# Antibody Fv substitutions against a Rhodobacterales DUF3467 protein

The Fv covered two parts of its target, a DUF3467 domain-containing protein from Rhodobacterales: an N-terminal loop bearing a tryptophan, and a helical face where small residues lay among charged ones.

Target sequence: MSDGTTTGTVDWNDDDMATNFANVVNIQGTREQIELFFGTNRTWNLGEGSNVRVDLTNRMILTPHAAKRLNSILTGVVREYETRHGPLTTDES

Starting design: VH: QVQLQESGPGLVKPSQTLSLTCSFSGFSLSSFGNGVGWIRQPSGKGLEWLAHIDWRDDKWYNPSLKSRLTISKDTSKNQVSLKITSVTAADTAVYFCAHDDVFLGISDYWGQGTLVTVSS VL: DIQMTQSTSSLSASVGDRVTITCRASQSILELLNWYQQKPGKAVKLLIYYADELQSGVPSRFSGSGSGTDYTLTISSLQQEDFATYFCQQALAYPLTFGQGTKLEIK

Modelled complex:
């Protein structure tokens, strides 16, 4: 548990933090907020109907300012990953 | 309150290994989000980031020192160590350790630094 | 590596002056930019992070701004205790890198 501290240090408390896996992310913006939808792609009908099932498990709602900060931080973290493990491709590139 | 103190040998001969210790209080390297970084400053010059270790034991090094660096922690003693092998006069500097907030990407508390001179 | 440049190494000013210190990155750093203050014999102090966020306990006369490659630190009314060396530092990518510093001196 992170100790509570006085002025100048952020106390990152993870006591109640949930952990979830996702391999699908979609984003929607509204006038006042940006929403992230997380889920897993689960396809179980092989060859028939071409069904694709995405089970959405988490929805995170961010202020526009928090979303902008997330964009900056995520860019940095992916760059660190590529420094260690080589370039990622997202295919469509 | 967060406090950090560097200790080192003061004088090291060329080709030897420089060993530094950061002793700290007011946070734990077992606690979520905490890290410790090392920064150095040659006399009259700017700051050079050297290495970082976090609460997960994840480590990053400045590649300009070409693997001469080793960082490690002893969480039970609230200490972080840095070793620099094969030192030269270019390694003469004041060495700082700092508390890093891993999620904000900042070094929010620094030690006062310890001078290390590399001289024959 | 991302290079950080502070084109002014030394700046003279008087108490009460408005002072601006600049910092340029060799590529866009997406506002992941920190400002630090260094005084002789004292621990280095974080002033600003994310380009414009004031660290807790830092006086409001300090402010930061900028985007892309160009960033500034402003002291709106210089005080006696503000004479120091100021460093910018990018936090986008390892290795983390600092500007060479701007020393603010009494005129």

Binder residues are marked HC (heavy chain) or LC (light chain), and unmarked residues belong to the target. Numbering is sequential along each chain, not by an antibody scheme. At the start, the HC met the loop around Trp12 and the helix at Glu80 and Arg84, while the LC lay mainly along the helix from Arg69 to Glu80. Structures and outcomes alike came from computer modelling of the interface, not from an assay. Each trial was compared with the parent, the best design up to that point.

## Trial 1: LC Leu32→Gln

LC Leu32, in CDR-L1, rested against Ser72 of the helix. Replacing it with glutamine left predicted binding about the same, and the parent was kept. The amide hydrogen-bonded to both the backbone and the side chain of Ser72, while HC Phe32 lost its packing with Trp12. The polar gains may only have offset the lost nonpolar contact.

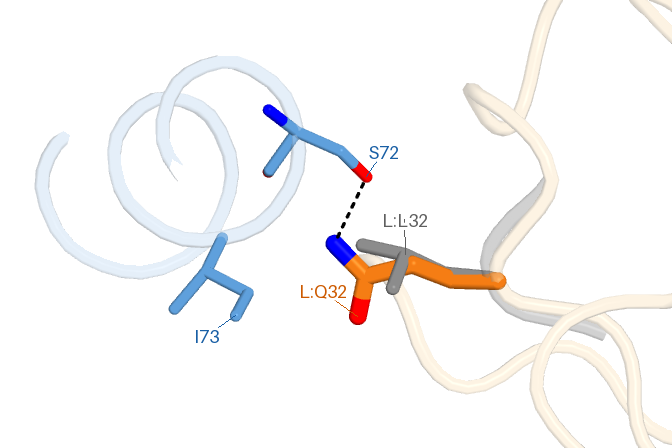
LC Leu32→Gln beside Ser72 and Ile73, with the old side chain gray, the new one orange and target residues blue. Each close-up shows one of several predicted models, with close polar atoms joined by dashes; only those that persist from model to model count as bonds in the text.

## Trial 2: LC Ala93→Val

In CDR-L3, LC Ala93 lay against Arg79. The valine variant was predicted to bind better and became the parent. Valine kept the Arg79 contact, and LC Leu32 gained packing with Ile73. A somewhat larger, branched side chain probably fitted the helix more snugly.

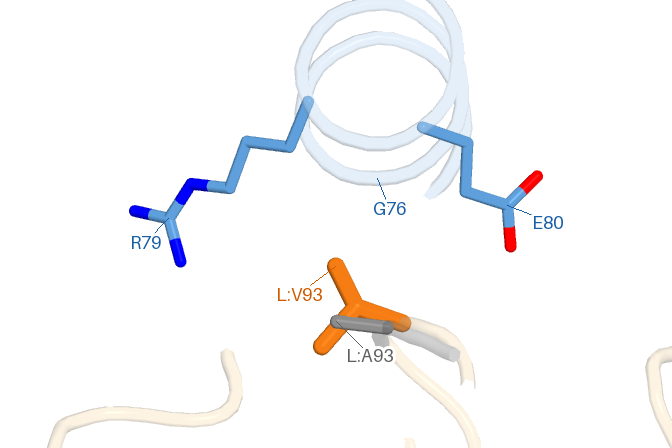
LC Ala93→Val with Gly76, Arg79 and Glu80.

## Trial 3: HC Phe103→Val + LC Glu53→Asp

HC Phe103, in CDR-H3, leaned on Trp12, and LC Glu53, in CDR-L2, met Arg69 through packing and a salt bridge. Shortening both brought a predicted loss, and the pair was dropped. Valine still touched Trp12, and aspartate kept the salt bridge but not the packing. Either shorter side chain may have buried less of its partner.

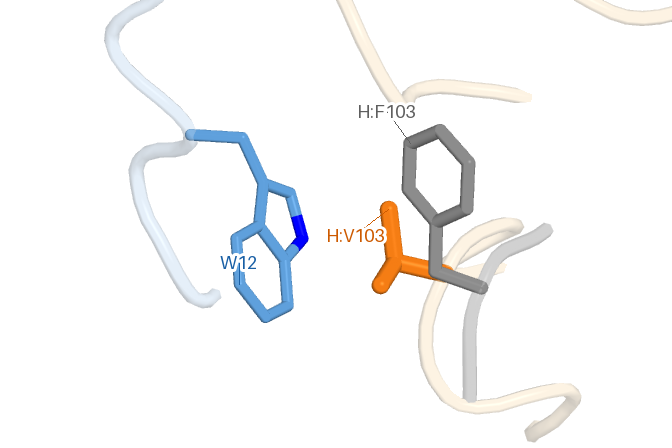
HC Phe103→Val next to Trp12.

## Trial 4: HC Phe103→Tyr + HC Asp108→Tyr

Both substitutions fell in CDR-H3, where HC Phe103 contacted Trp12 and HC Asp108 only grazed Thr9. This variant was predicted to bind far more weakly and was discarded. It could not be placed reliably on the target, so its contacts were unknown. A hydroxyl beside Trp12 or a bulky ring near Thr9 might have disturbed the fit of CDR-H3.

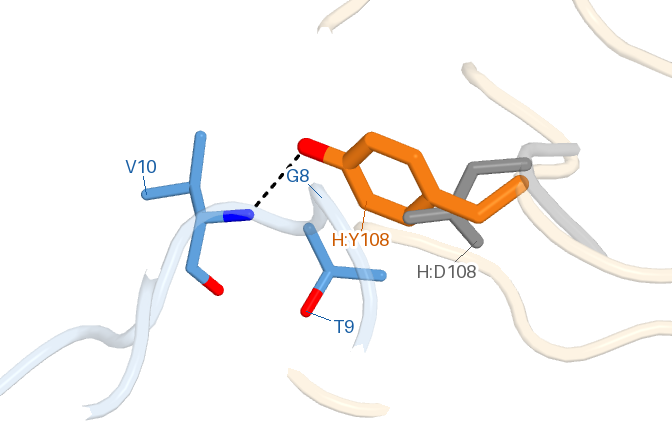
HC Asp108→Tyr with Gly8, Thr9 and Val10.

## Trial 5: LC Leu30→Ser

LC Leu30, in CDR-L1, covered Ser72 and Thr75 and hydrogen-bonded to Ser72 through its backbone. Serine was expected to reduce affinity, so the parent stayed. The Ser72 contacts survived, but the short side chain no longer reached Thr75. Although LC Leu92 picked up packing there, this apparently did not make up for the missing leucine.

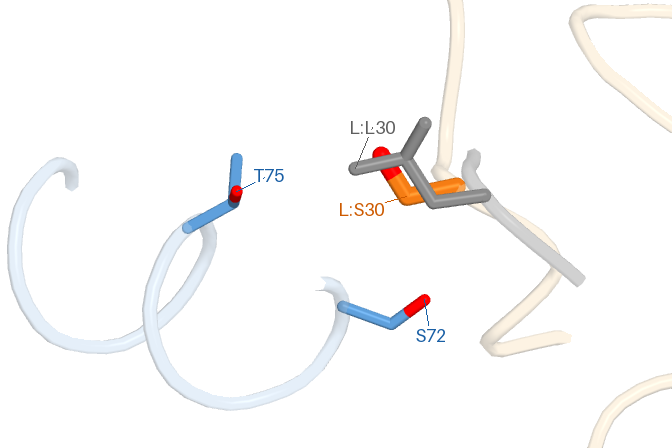
LC Leu30→Ser alongside Ser72 and Thr75.

## Trial 6: HC Phe32→Arg + LC Leu30→Ser

Here the serine substitution at LC Leu30, which touched Ser72 and Thr75, was paired with arginine at HC Phe32, a CDR-H1 residue lying against Asp14 and Met17. The predicted loss was large, and neither was kept. No dependable binding arrangement emerged. Since serine alone had cost less, arginine probably added to the damage, perhaps by bringing charge to the nonpolar surface around Met17.

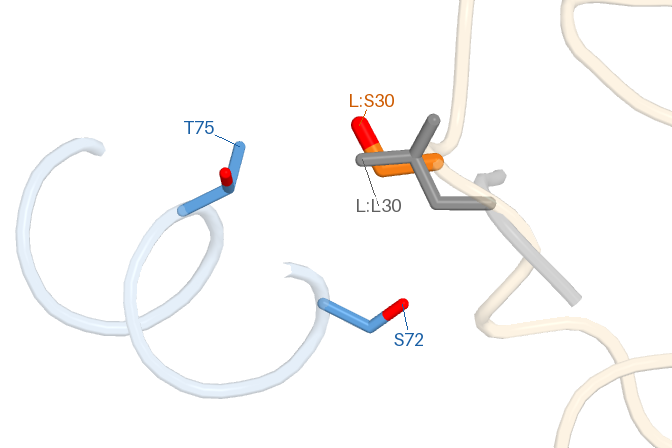
LC Leu30→Ser, one substitution of this pair, with Ser72 and Thr75.

## Trial 7: HC His99→Asp

HC His99, at the base of CDR-H3, made only a glancing contact with Thr9. With aspartate there, the Fv was predicted to bind much worse, and histidine was retained. The modelled complex was too uncertain to interpret. So faint an original contact did not explain the result; histidine may instead have supported the shape of CDR-H3, which already held aspartates close by.

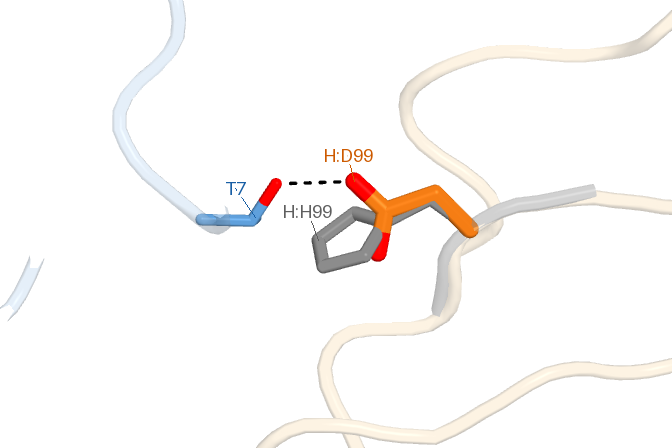
HC His99→Asp with Thr7, the old binder laid onto the new pose.

## Trial 8: HC Phe32→Leu + HC Leu104→Tyr

HC Phe32 touched Asp14 and Met17, while HC Leu104, in CDR-H3, sat against Trp12. Together the substitutions were predicted to weaken binding and were set aside. Leucine contacted Trp12 and Asp14 but not Met17, and tyrosine reached Val10 as well as Trp12. The contacts gave no clear cause, though the larger ring may have crowded the tryptophan.

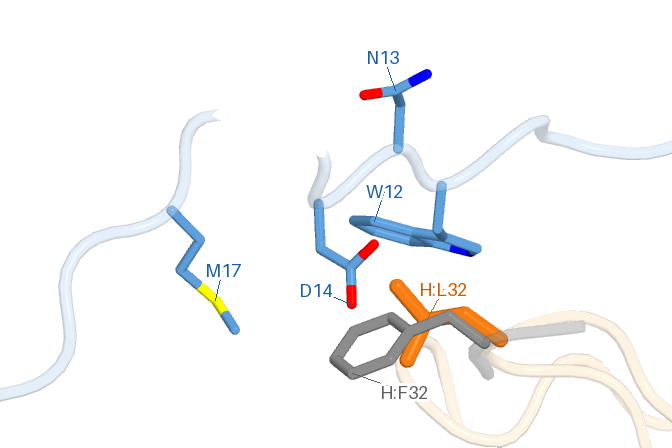
HC Phe32→Leu among Trp12, Asn13, Asp14 and Met17.

## Trial 9: HC Phe32→Arg + LC Tyr94→Asp

Charged residues replaced two aromatics: HC Phe32, on Asp14 and Met17, and LC Tyr94 of CDR-L3, on Glu80. A large predicted loss followed, leaving the parent in place. The variant had no trustworthy position on the target. Aspartate could have repelled Glu80, and arginine was again a suspect, but their effects could not be separated.

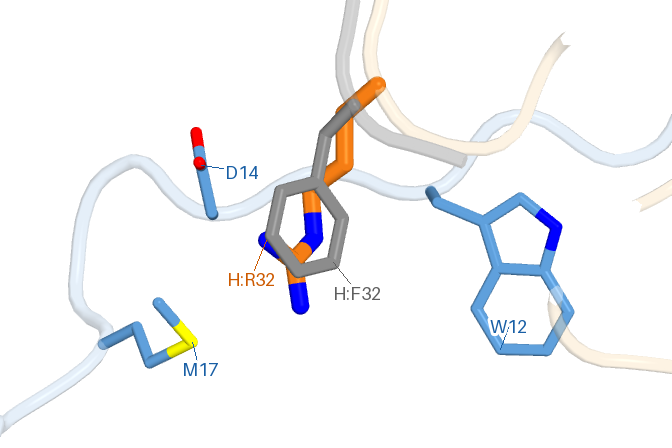
HC Phe32→Arg with Trp12, Asp14 and Met17.

## Trial 10: LC Tyr50→Ile + LC Leu92→Lys

LC Tyr50, in CDR-L2, lay along Arg69, and LC Leu92, in CDR-L3, covered Gly76. The pair was expected to reduce affinity sharply and was not carried forward. How it would sit on the target was unresolved. Isoleucine removed a ring suited to lying against arginine, and lysine may have put positive charge too near Arg79.

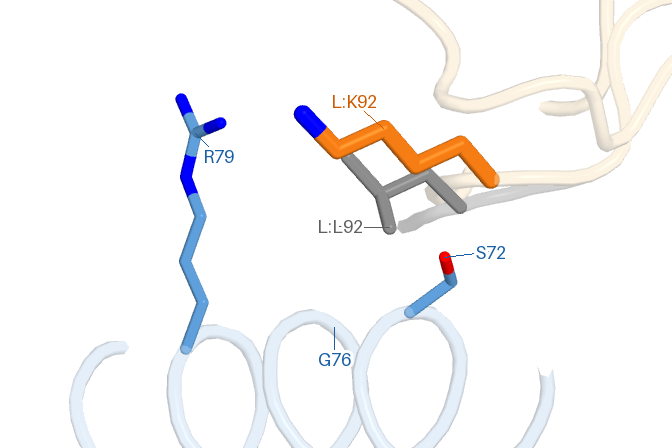
LC Leu92→Lys with Ser72, Gly76 and Arg79.

## Trial 11: LC Ser56→Asn

LC Ser56, in CDR-L2, just brushed Thr7 and Gly8. Asparagine made no appreciable difference to predicted affinity, and serine stayed. The new side chain skimmed Thr6, and LC Val93 gained contact with Gly76. This position was probably too peripheral for a modest polar exchange to matter.

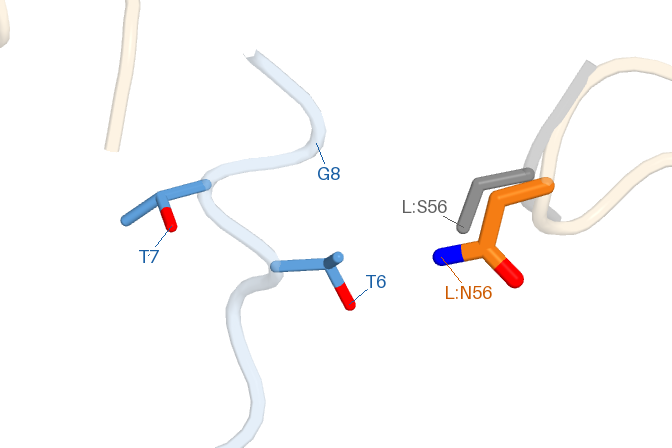
LC Ser56→Asn near Thr6, Thr7 and Gly8.

## Trial 12: HC Phe32→Ile + LC Leu96→Arg

HC Phe32 rested on Asp14 and Met17, whereas LC Leu96, in CDR-L3, had no consistent contact with the target. The variant was predicted to bind more tightly and became the parent. Isoleucine touched Trp12 in addition to Asp14 and Met17, arginine formed a salt bridge with Glu80, and LC Val93 gained packing with Gly76. The charge pair and the nonpolar fit were both plausible contributors, but neither substitution was tried alone.

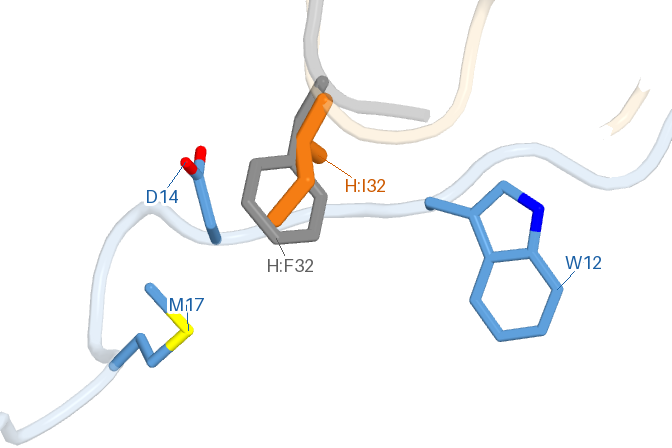
HC Phe32→Ile with Trp12, Asp14 and Met17.

## Trial 13: HC Gly105→Arg + LC Tyr94→Gln

HC Gly105, in CDR-H3, made no lasting target contact. LC Tyr94 lay against Glu80 and hydrogen-bonded to it through its backbone. The result was a predicted gain, and both substitutions entered the parent. Arginine packed against Ile73, glutamine kept only the backbone bond, and LC Leu92 added contact with Thr75. The long arginine side chain may have filled space that glycine left empty, although the gain could be assigned only to the pair.

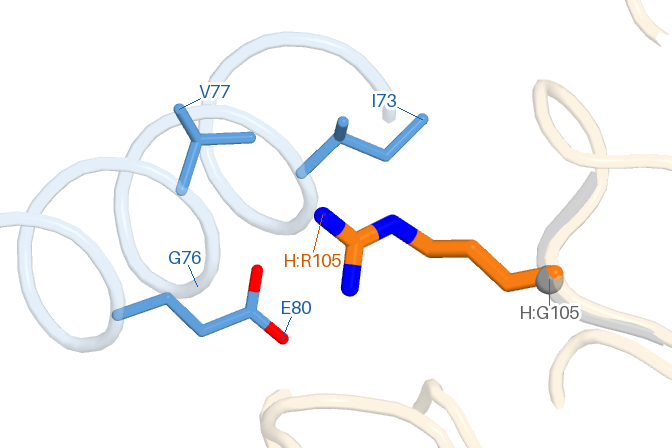
HC Gly105→Arg with Ile73, Gly76, Val77 and Glu80.

## Trial 14: LC Tyr50→Arg + LC Leu92→Asp

LC Tyr50 flanked Arg69, and LC Leu92 now spanned Thr75 and Gly76. Making both charged was expected to reduce affinity greatly, so the parent stood. The new arginine still touched Arg69, bringing like charges together, and aspartate traded leucine's packing for a salt bridge with Arg79. HC Arg105 also lost Ile73, and LC Gln27 lost its hydrogen bond to Arg79. Repulsion and lost contacts probably outweighed the new bridge.

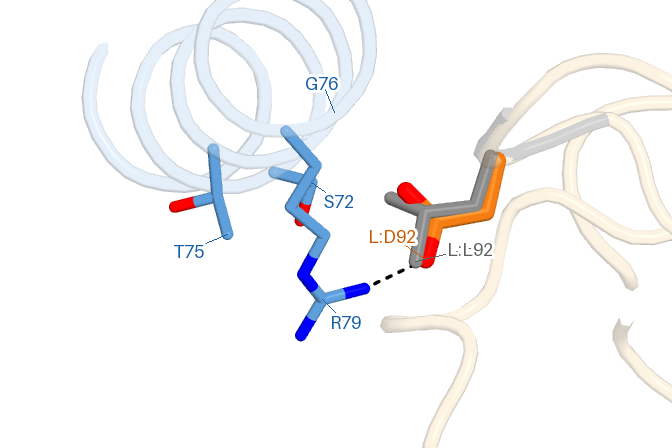
LC Leu92→Asp with Ser72, Thr75, Gly76 and Arg79.

## Trial 15: LC Glu31→Gln + LC Leu92→Tyr

LC Glu31, in CDR-L1, scarcely reached Lys68, while LC Leu92 sat over Thr75 and Gly76. Predicted binding was essentially unchanged, and the pair was not adopted. Glutamine hydrogen-bonded to Lys68, tyrosine kept leucine's contacts and added Arg79, and HC Ile32 picked up packing with Met17. The extra contacts may have been balanced by losing a negative charge near Lys68.

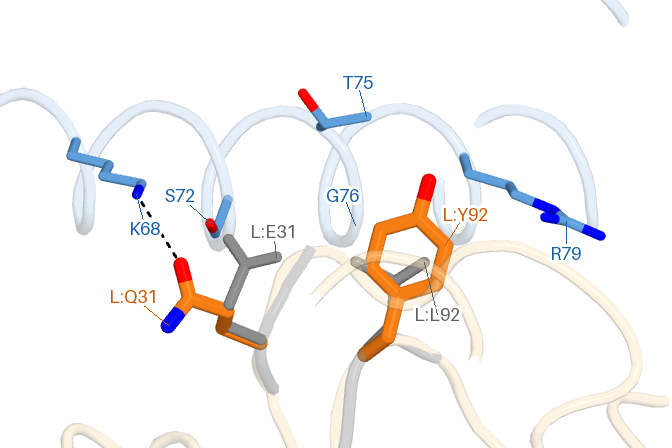
LC Glu31→Gln + LC Leu92→Tyr with Lys68, Ser72, Thr75, Gly76 and Arg79.

## Trial 16: LC Gln94→Phe

LC Gln94 held Glu80 through a backbone hydrogen bond. The phenylalanine variant was predicted to bind about as well as the parent, which was retained. The bond persisted, and the ring restored packing against Glu80. That packing apparently added little, consistent with the earlier gain despite removal of tyrosine here.

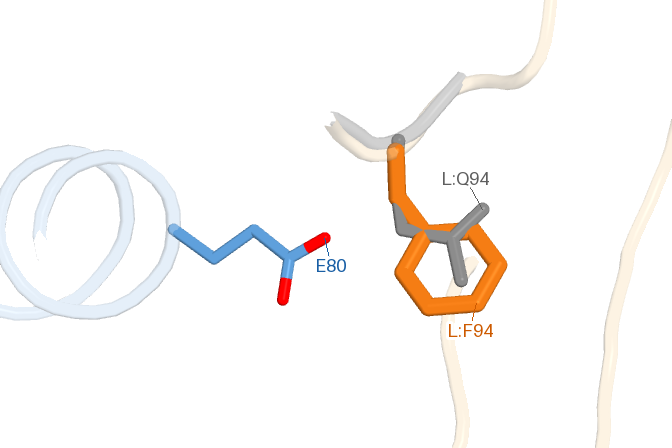
LC Gln94→Phe beside Glu80.

## Trial 17: HC Trp60→Gln + LC Val93→His

HC Trp60, in CDR-H2, lay across Glu80 and Arg84, and LC Val93 nestled against Gly76, Arg79 and Glu80. This combination was predicted to bind worse and was dropped. Glutamine hardly reached the tryptophan's former partners, while histidine kept only the Arg79 packing and hydrogen-bonded to Thr83. HC Arg105 gained a salt bridge with Glu80, but LC Gln94 lost its backbone bond there. The new polar contacts seemingly could not replace close packing on the helix.

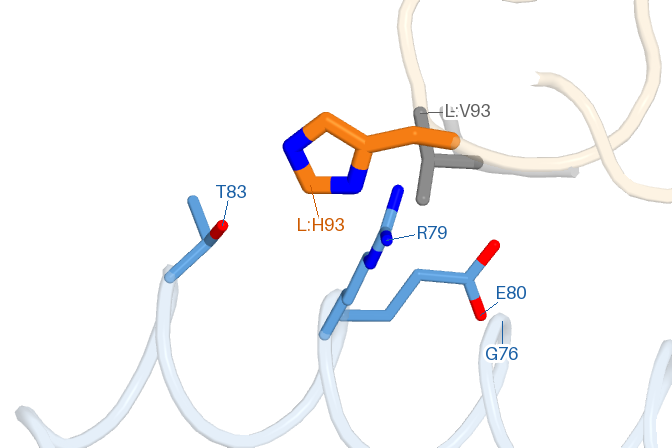
LC Val93→His with Gly76, Arg79, Glu80 and Thr83.

## The final design

The best design overall came from trial 13 and carried HC Phe32→Ile + HC Gly105→Arg + LC Ala93→Val + LC Tyr94→Gln + LC Leu96→Arg. It was predicted to bind far better than the start, with moderate confidence in the modelled interface.

Final sequence: VH: QVQLQESGPGLVKPSQTLSLTCSFSGFSLSSIGNGVGWIRQPSGKGLEWLAHIDWRDDKWYNPSLKSRLTISKDTSKNQVSLKITSVTAADTAVYFCAHDDVFLRISDYWGQGTLVTVSS VL: DIQMTQSTSSLSASVGDRVTITCRASQSILELLNWYQQKPGKAVKLLIYYADELQSGVPSRFSGSGSGTDYTLTISSLQQEDFATYFCQQALVQPRTFGQGTKLEIK

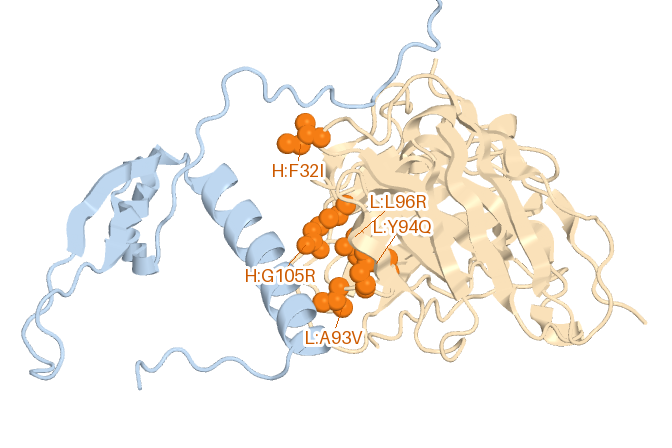
The whole final complex, with the target pale blue, the binder pale orange and side chains that differ from the start as orange spheres.

## What the predictions favored

On the target's loop, the predictions favored nonpolar side chains around Trp12: HC Ile32, HC Phe103 and HC Leu104, with a hydrogen bond from HC Asp101. Shape seemed to matter too, since other nonpolar or aromatic choices fared worse, though always in paired substitutions.

Along the helix, they favored hydrophobic cover from LC Leu30, LC Leu32, LC Leu92 and LC Val93, with the rings of LC Tyr50 on Arg69 and HC Trp60 on Glu80 and Arg84. The best design also paired LC Arg96 with Glu80 and HC Asp58 with Arg84, and reached Ile73 with the long HC Arg105. Glutamine was tolerated at LC position 32, and either glutamine or phenylalanine served at LC position 94, whose backbone bonded to Glu80.

The predictions argued against serine at LC position 30, aspartate at HC position 99 and arginine at HC position 32. On the evidence of pairs only, they also disfavored charges at LC positions 50, 92 and 94 and loss of the HC Trp60 ring. New hydrogen bonds or salt bridges brought no predicted gain when they replaced a residue's existing packing.